On this flavodoxin family protein, the binder covers a surface where a helix lies beside an exposed strand. The helix offers a mix of oily and polar side chains, the strand offers backbone groups for hydrogen bonding, and acidic residues sit at the rim.

The target sequence is: MKRLLIIHHSMTDGTRQMGQAALEGAMGESNIAVAGMHAAETSAEDLLESDGYIFATPENLASMAGVMKDFFDRCYYPLLDQIQGRPYATQTPEAIAAPKTISTADLARCHELGAAFAAGLTAGIF

The binder is a 116-residue nanobody, which starts as: QVQLVESGGGLVQPRGSLRLSCAASGFTSSFYGMSWYRQAPGKEREMVSTIAWYSGTTNYSDSVKGRFTISRDNAKNTVYLHMNSLKPEDTAVYYCNADDPRKSPWGQGTQVTVSS

Structure prediction before any mutation:
């Protein structure tokens, strides 16, 4: 069984909503375990136990939020030799409204990404 | 650690019904899926149904669609599998699982036997 880890940085609704949409898309695959964790709570062991990653962030990786950058510095980069071949994707909204909500179009894209990523993991095509 | 305890299995006649329960504790993930799996003698463990804990969105294997319903009770941290129109081919050990990266081990499961 393949494991998909979704890493997000919001304690309220923002990237958590995007991650939940991706989880629901991934649940369409029958042989995949999927869960989401806050970046501040994610450890190196969590990465090692997962086969693939989705990073839910309000901005692209070049301008990622400080919490997500801290996660990469603590966990991802130190493990790079062990995990660099594992598939990953990012999901960012085209625009994040200053309020707590993500657009329905962005949520649909997250769902589609989750479904496609899960299918790729179970089929072994990464 | 996540702990999962399955219950509610038993012997039932064809076209009968059962409700399985999965009591859960010790979660650390922000959001997760919970699932029922089953394993018949000499077969691989297979997914039966899943539920996204927070949204309540469900999925079913083709073999159980229309007959089984997964549900949750947030107050009790419990997932249910309502099985209707049971067939001899549904005979298996049923396991619940939480998709938590921090060890969601398989439990002992609960035996469901459908006999004529």
């Amino acid at each position: 069984m393949k494991r998909l880890l979704i890493i997000h940085h919001s304690m309220t609704d923002g990237t958590r909503q995007m991650g939940q949409a991706a989880l629901e898309g991934a649940m369409g695959e029958s042989n995949i375990a999927v869960a989401g964790m806050h970046a501040a709570e994610t450890s190196a062991e969590d990465l090692l136990e997962s086969d693939g990653y989705i990073f839910a962030t309000p901005e692209n990786l070049a301008s990622m939020a400080g919490v997500m950058k801290d996660f990469f510095d603590r966990c991802y980069y130190p493990l790079l030799d062990q995990i660099q071949g594992r598939p990953y994707a990012t999901q960012t909204p085209e625009a994040i409204a200053a309020p707590k909500t993500i657009s329905t179009a962005d949520l649909a894209r997250c769902h589609e990404l989750g479904a496609a990523f899960a299918a790729g993991l179970t089929a072994g095509i990464f | 650690q996540v702990q999962l305890v399955e219950s509610g299995g038993g012997l039932v006649q064809p076209r009968g019904s059962l409700r399985l329960s999965c009591a859960a504790s010790g979660f650390t993930s922000s959001f997760y899926g919970m699932s029922w799996y089953r394993q018949a003698p000499g077969k691989e463990r297979e997914m039966v149904s899943t539920i996204a804990w927070y949204s309540g969105t469900t999925n079913y294997s083709d073999s159980v669609k229309g007959r089984f319903t997964i549900s949750r009770d947030n107050a009790k941290n419990t997932v249910y599998l309502h099985m209707n129109s049971l067939k001899p081919e549904d005979t298996a050990v049923y396991y619940c699982n939480a998709d938590d990266p921090r060890k969601s081990p398989w439990g002992q499961g609960t035996q469901v036997t459908v006999s004529s």

All structures and effects described here come from computation, and none has been measured in an experiment. Residues are numbered sequentially along each chain, without an antibody numbering scheme.

At the outset, the binder's CDR1 loop lies across the strand and helix, CDR2 meets the helix, and CDR3 reaches along the strand to the target's Asp46. Each mutant is made from the best design so far, the incumbent, and compared with it.

The first mutant carries Phe31→Ile + Thr50→Met and shows a loss of predicted affinity. In the starting design, CDR1's Phe31 nestles between the target's strand residues Ile6, His8 and Gly36 and its helix residues Arg16, Gly19, Gln20 and Leu23, with a backbone hydrogen bond to Gly36. Thr50 in CDR2 only grazes the target's Met27. The mutant cannot be placed reliably on the target. Isoleucine may fill the ring's pocket poorly, but either substitution could be responsible.

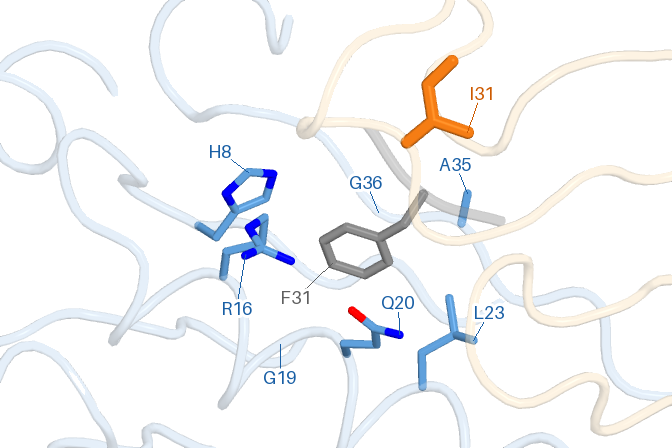
Phe31→Ile is shown with the old side chain in gray, the new one in orange, and target residues including His8, Arg16 and Leu23 in blue. Throughout, dashed lines are the polar contacts of just the one model drawn; only those that persist from model to model count as bonds in the text.

If the binder is given Thr57→Tyr, it is predicted to bind better. The threonine in CDR2 hardly reaches Glu24 and Met27 on the target's helix, whereas tyrosine rests against both. Its broad ring probably covers surface that the shorter side chain leaves open. Elsewhere, the binder's Ser29 gains a hydrogen bond to the target's Glu41, while its Ser30 lets go of the target's His8 and Gly36. This mutant becomes the incumbent.

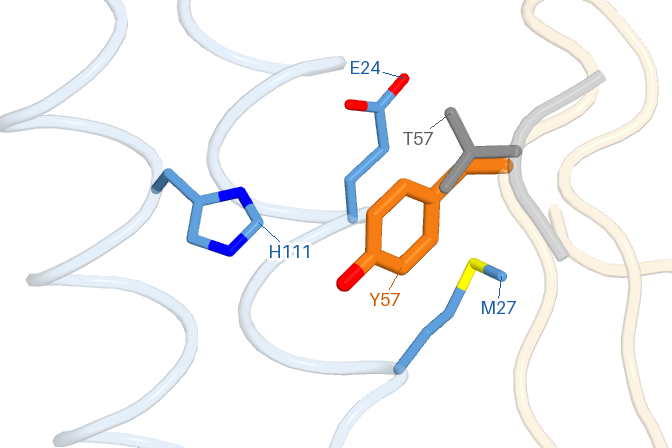
Thr57→Tyr is shown beside the target's Glu24, Met27 and His111.

Phe31→Thr is expected to render the binder far less potent at binding than the incumbent. Phenylalanine bridges the target's helix and strands, and with threonine no dependable binding pose emerges. A small, partly polar side chain probably leaves much of that pocket empty.

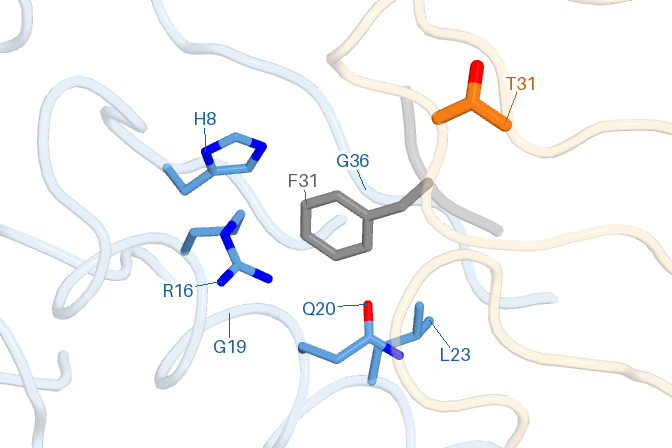
Phe31→Thr is shown among the target's His8, Arg16, Gln20 and Leu23.

With Tyr57→Arg, the modelled grip on the target is far worse. Arginine might seem a natural partner for the target's Glu24, but the mutant yields no trustworthy structure. The likely lesson is that a ring lying against the target's Glu24 and Met27 is worth more here than an opposite charge.

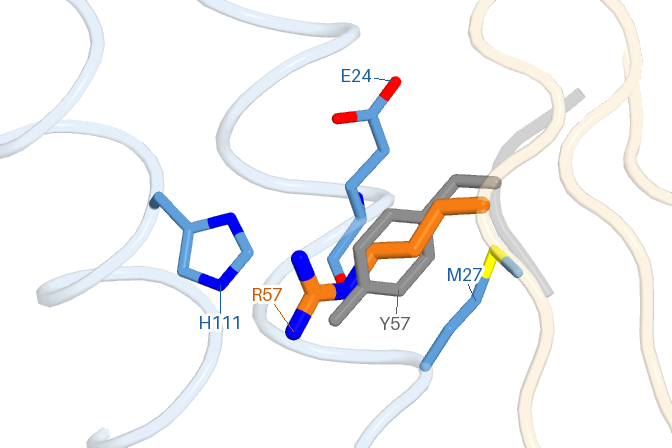
Tyr57→Arg is overlaid on the incumbent's pose, near the target's Glu24 and Met27.

The binder carrying Gly33→Leu + Arg102→Tyr shows a large loss of computed affinity. In the incumbent, Gly33 of CDR1 just brushes the target's Leu23 and Val34. Arg102 of CDR3 forms a salt bridge with the target's Asp46 and a hydrogen bond to the backbone of its Glu41. Tyrosine cannot supply that positive charge, which is a plausible cost, but the mutant's pose is uncertain and the two effects cannot be separated.

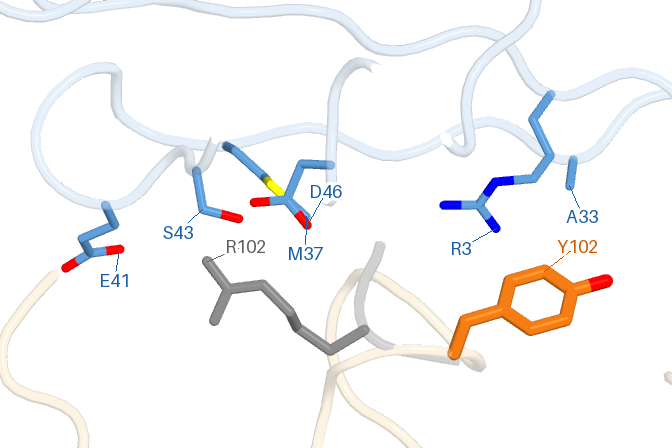
Arg102→Tyr is shown with target residues including Glu41, Ser43 and Asp46.

Given Ala52→Met, the binder is predicted to bind far worse. The alanine's methyl group, in CDR2, already touches the target's Met27. No clear pose is found for the mutant, so crowding is an inference, but a long side chain may simply not fit against the helix here.

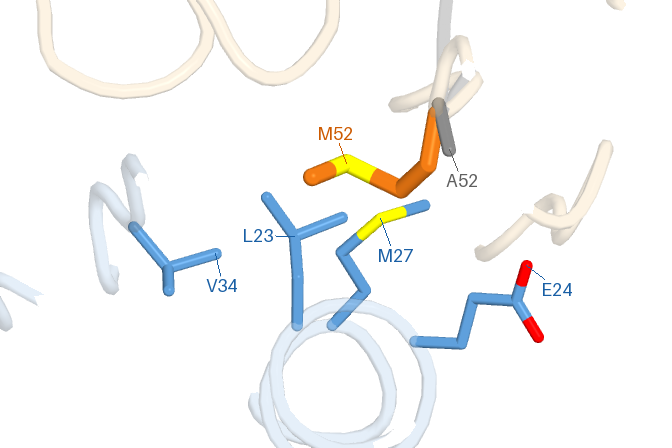
Ala52→Met is overlaid on the incumbent's pose, beside the target's Leu23, Glu24, Met27 and Val34.

Phe31→His makes for a far less potent binder in the prediction, with no settled position on the target. Histidine keeps a flat ring, but it is smaller and more polar than phenylalanine. The pocket beside the target's Leu23 seems to need hydrophobic bulk as well as flatness.

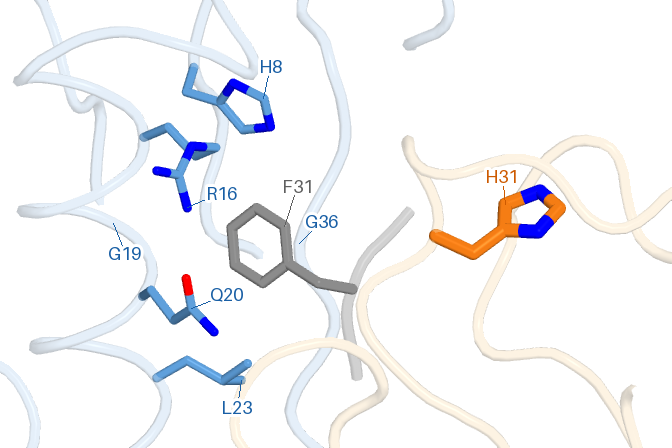
Phe31→His is shown among the target's His8, Gly19, Leu23 and Gly36.

With Ser29→Tyr, the binder is expected to grip far worse. The incumbent's serine, in CDR1, hydrogen-bonds to the target's Glu41, while the tyrosine's contacts cannot be established. Either the loss of that bond or the bulk of the ring could account for the result.

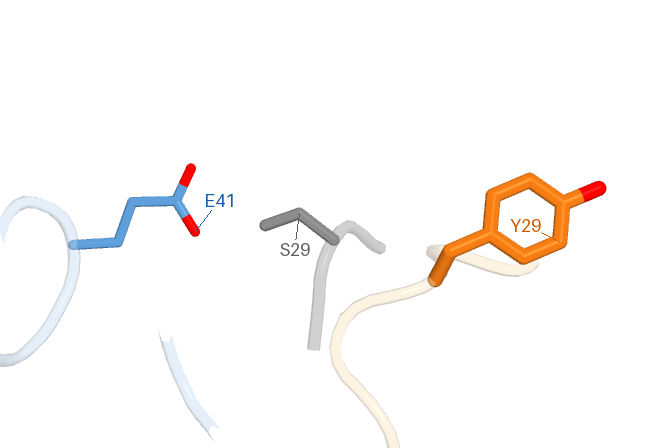
Ser29→Tyr is overlaid on the incumbent's pose, next to the target's Glu41.

The mutant carrying Phe31→Ser + Asp100→Tyr shows a steep drop in predicted affinity and has no reliable pose. Serine removes the ring from the target's pocket, in line with the other losses at this position. CDR3's Asp100 bonds to the target's Arg3 through its own backbone, which tyrosine could in principle also do, but its share of the damage is unknown.

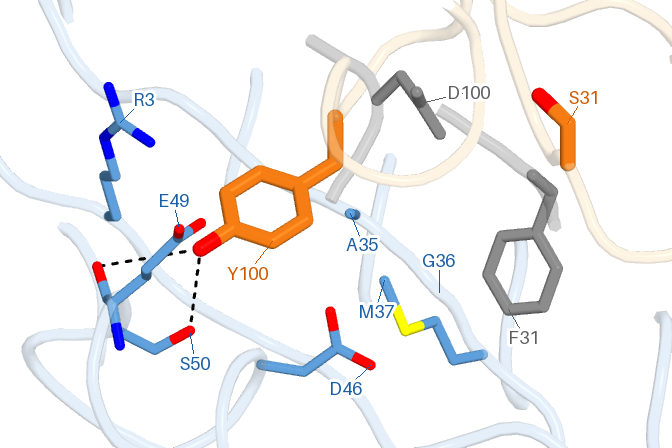
The Phe31→Ser + Asp100→Tyr mutant is shown with target residues including Arg3, Gly36, Asp46 and Glu49.

If the binder receives Asn59→Tyr, it is computed to bind far worse. This CDR2 asparagine lies against the target's Met27 and hydrogen-bonds to its backbone. The mutant's placement is unresolved, but tyrosine is probably too long to reproduce that close polar contact.

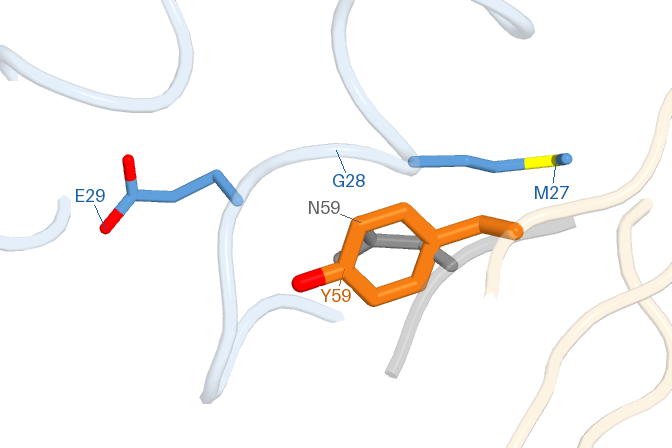
Asn59→Tyr is shown beside the target's Met27, Gly28 and Glu29.

Tyr32→Leu + Ser55→Thr is predicted to render the binder more potent at binding. Leucine in CDR1 touches the target's Ala35, as tyrosine does. Threonine in CDR2 keeps serine's hydrogen bond to the target's Glu24 and adds contact with its Gln20. The binder's Ser30 also regains the target's His8 and bonds to its Arg16, while the binder's Ser29 loses its bond to Glu41. Neither substitution can be credited alone, and both are carried forward.

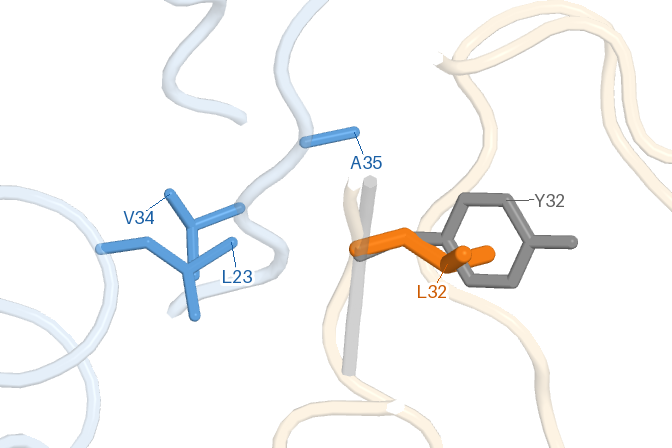
Tyr32→Leu is shown near the target's Leu23, Val34 and Ala35.

With Gly33→Lys + Tyr54→Ser, the modelled grip improves. Glycine offers only a backbone hydrogen bond to the target's Val34. Lysine lays its long hydrocarbon stem against the target's Met27 and Val34 and bonds to the backbone of its Ile32, so the earlier leucine result does not mean this position must stay tiny. In CDR2, a tyrosine that skims the target's Arg16 and Gln20 gives way to a serine that hydrogen-bonds to Gln20. Either change may help, and the pair joins the incumbent.

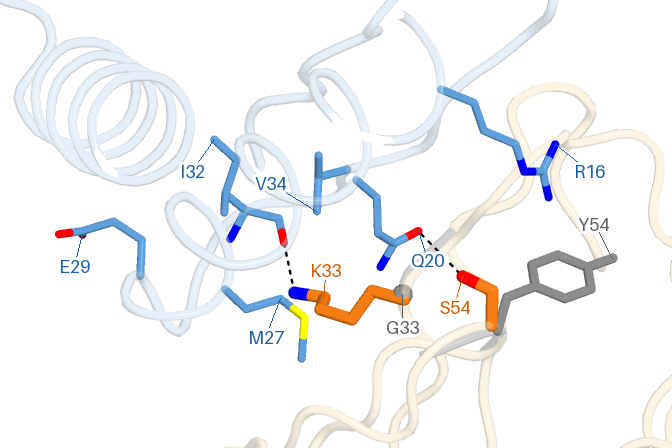
Gly33→Lys + Tyr54→Ser is shown with target residues including Gln20, Met27, Ile32 and Val34.

The binder carrying Ser29→Ala shows a gain in computed affinity and becomes the incumbent. Serine's hydrogen bond, now to the backbone of the target's Gly36, is replaced by the lightest of contacts with that strand. The binder's Leu32 and Lys33 pick up contacts with the target's Ala35 and Val34, but its Ser54 loses the bond to Gln20, and its Lys103 loses a salt bridge to the target's Glu49. These trades do not clearly explain the gain, though the result suggests that tyrosine's problem here is bulk.

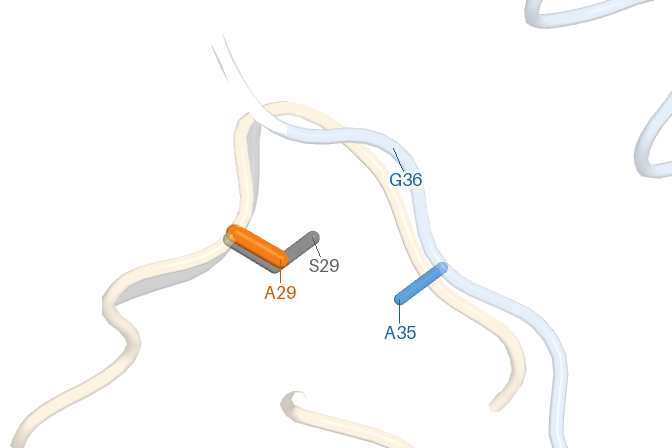
Ser29→Ala is shown beside the target's Ala35 and Gly36.

Given Thr55→Ser, the binder is expected to bind about the same, and the incumbent keeps threonine. Both side chains hydrogen-bond to the target's Glu24 and touch its Gln20, where serine adds another hydrogen bond. The shared hydroxyl appears to matter more than threonine's methyl group.

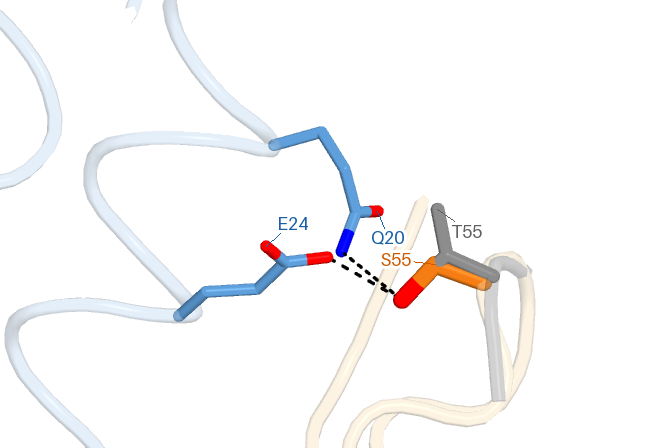
Thr55→Ser is shown with the target's Gln20 and Glu24.

Phe31→Ile, now on its own, is predicted to leave the binder far less potent at binding. Phenylalanine's extensive packing, from the target's Ile6 across to its Leu23, gives way to an uncertain pose. Hydrophobicity alone seems insufficient, probably because a short, branched side chain cannot match the ring's shape and reach.

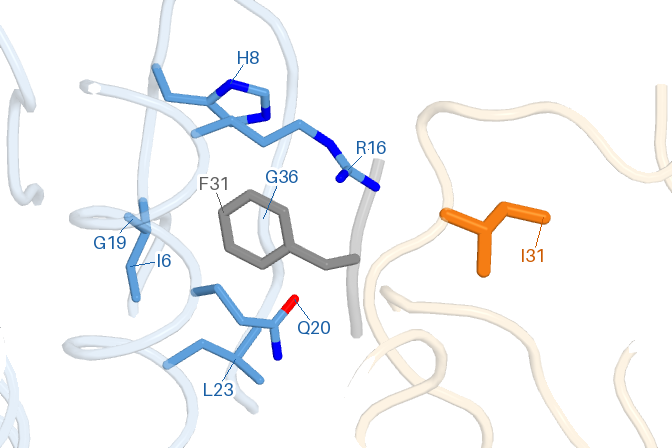
Phe31→Ile is shown among target residues including Ile6, His8, Arg16 and Leu23.

The best design overall carries Ser29→Ala + Tyr32→Leu + Gly33→Lys + Tyr54→Ser + Ser55→Thr + Thr57→Tyr. It is predicted to bind far better than the starting nanobody, and its interface is modelled with confidence.

Its sequence is: QVQLVESGGGLVQPRGSLRLSCAASGFTASFLKMSWYRQAPGKEREMVSTIAWSTGYTNYSDSVKGRFTISRDNAKNTVYLHMNSLKPEDTAVYYCNADDPRKSPWGQGTQVTVSS

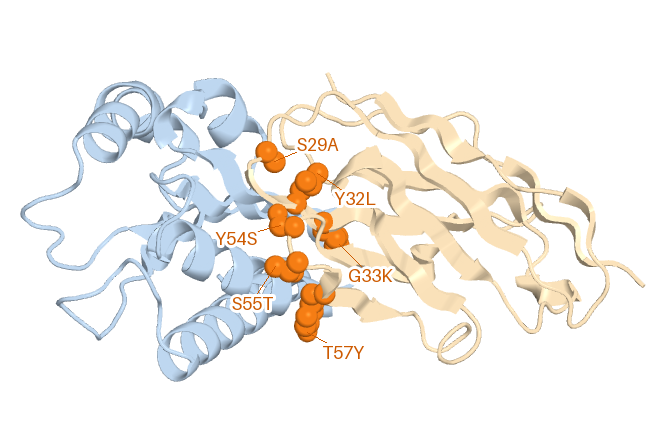
The final complex is shown with the target in pale blue, the binder in pale orange, and the side chains that differ from the start as orange spheres.

Against this target, the predictions favor above all a phenylalanine at binder position 31, seated between helix and strands. Around it, CDR1 holds the target's exposed strand through backbone hydrogen bonds, with a small residue preferred at 29. Leu32, Lys33 and Ser54 suit the binder too, although each arrives with a partner substitution. In CDR2, the predictions favor an aromatic ring at 57 over the target's Glu24 and Met27, a small side chain at 52, a small hydroxyl-bearing one at 55, and asparagine at 59. In CDR3, the best design keeps Asp99 and Pro101 against the strand, both untested, and Arg102 paired with the target's Asp46.

The changes to avoid are smaller, branched or polar residues at binder position 31, bulky ones at 29, 52 or 59, and arginine at 57. Removing the positive charge at 102 is also suspect, on weaker evidence.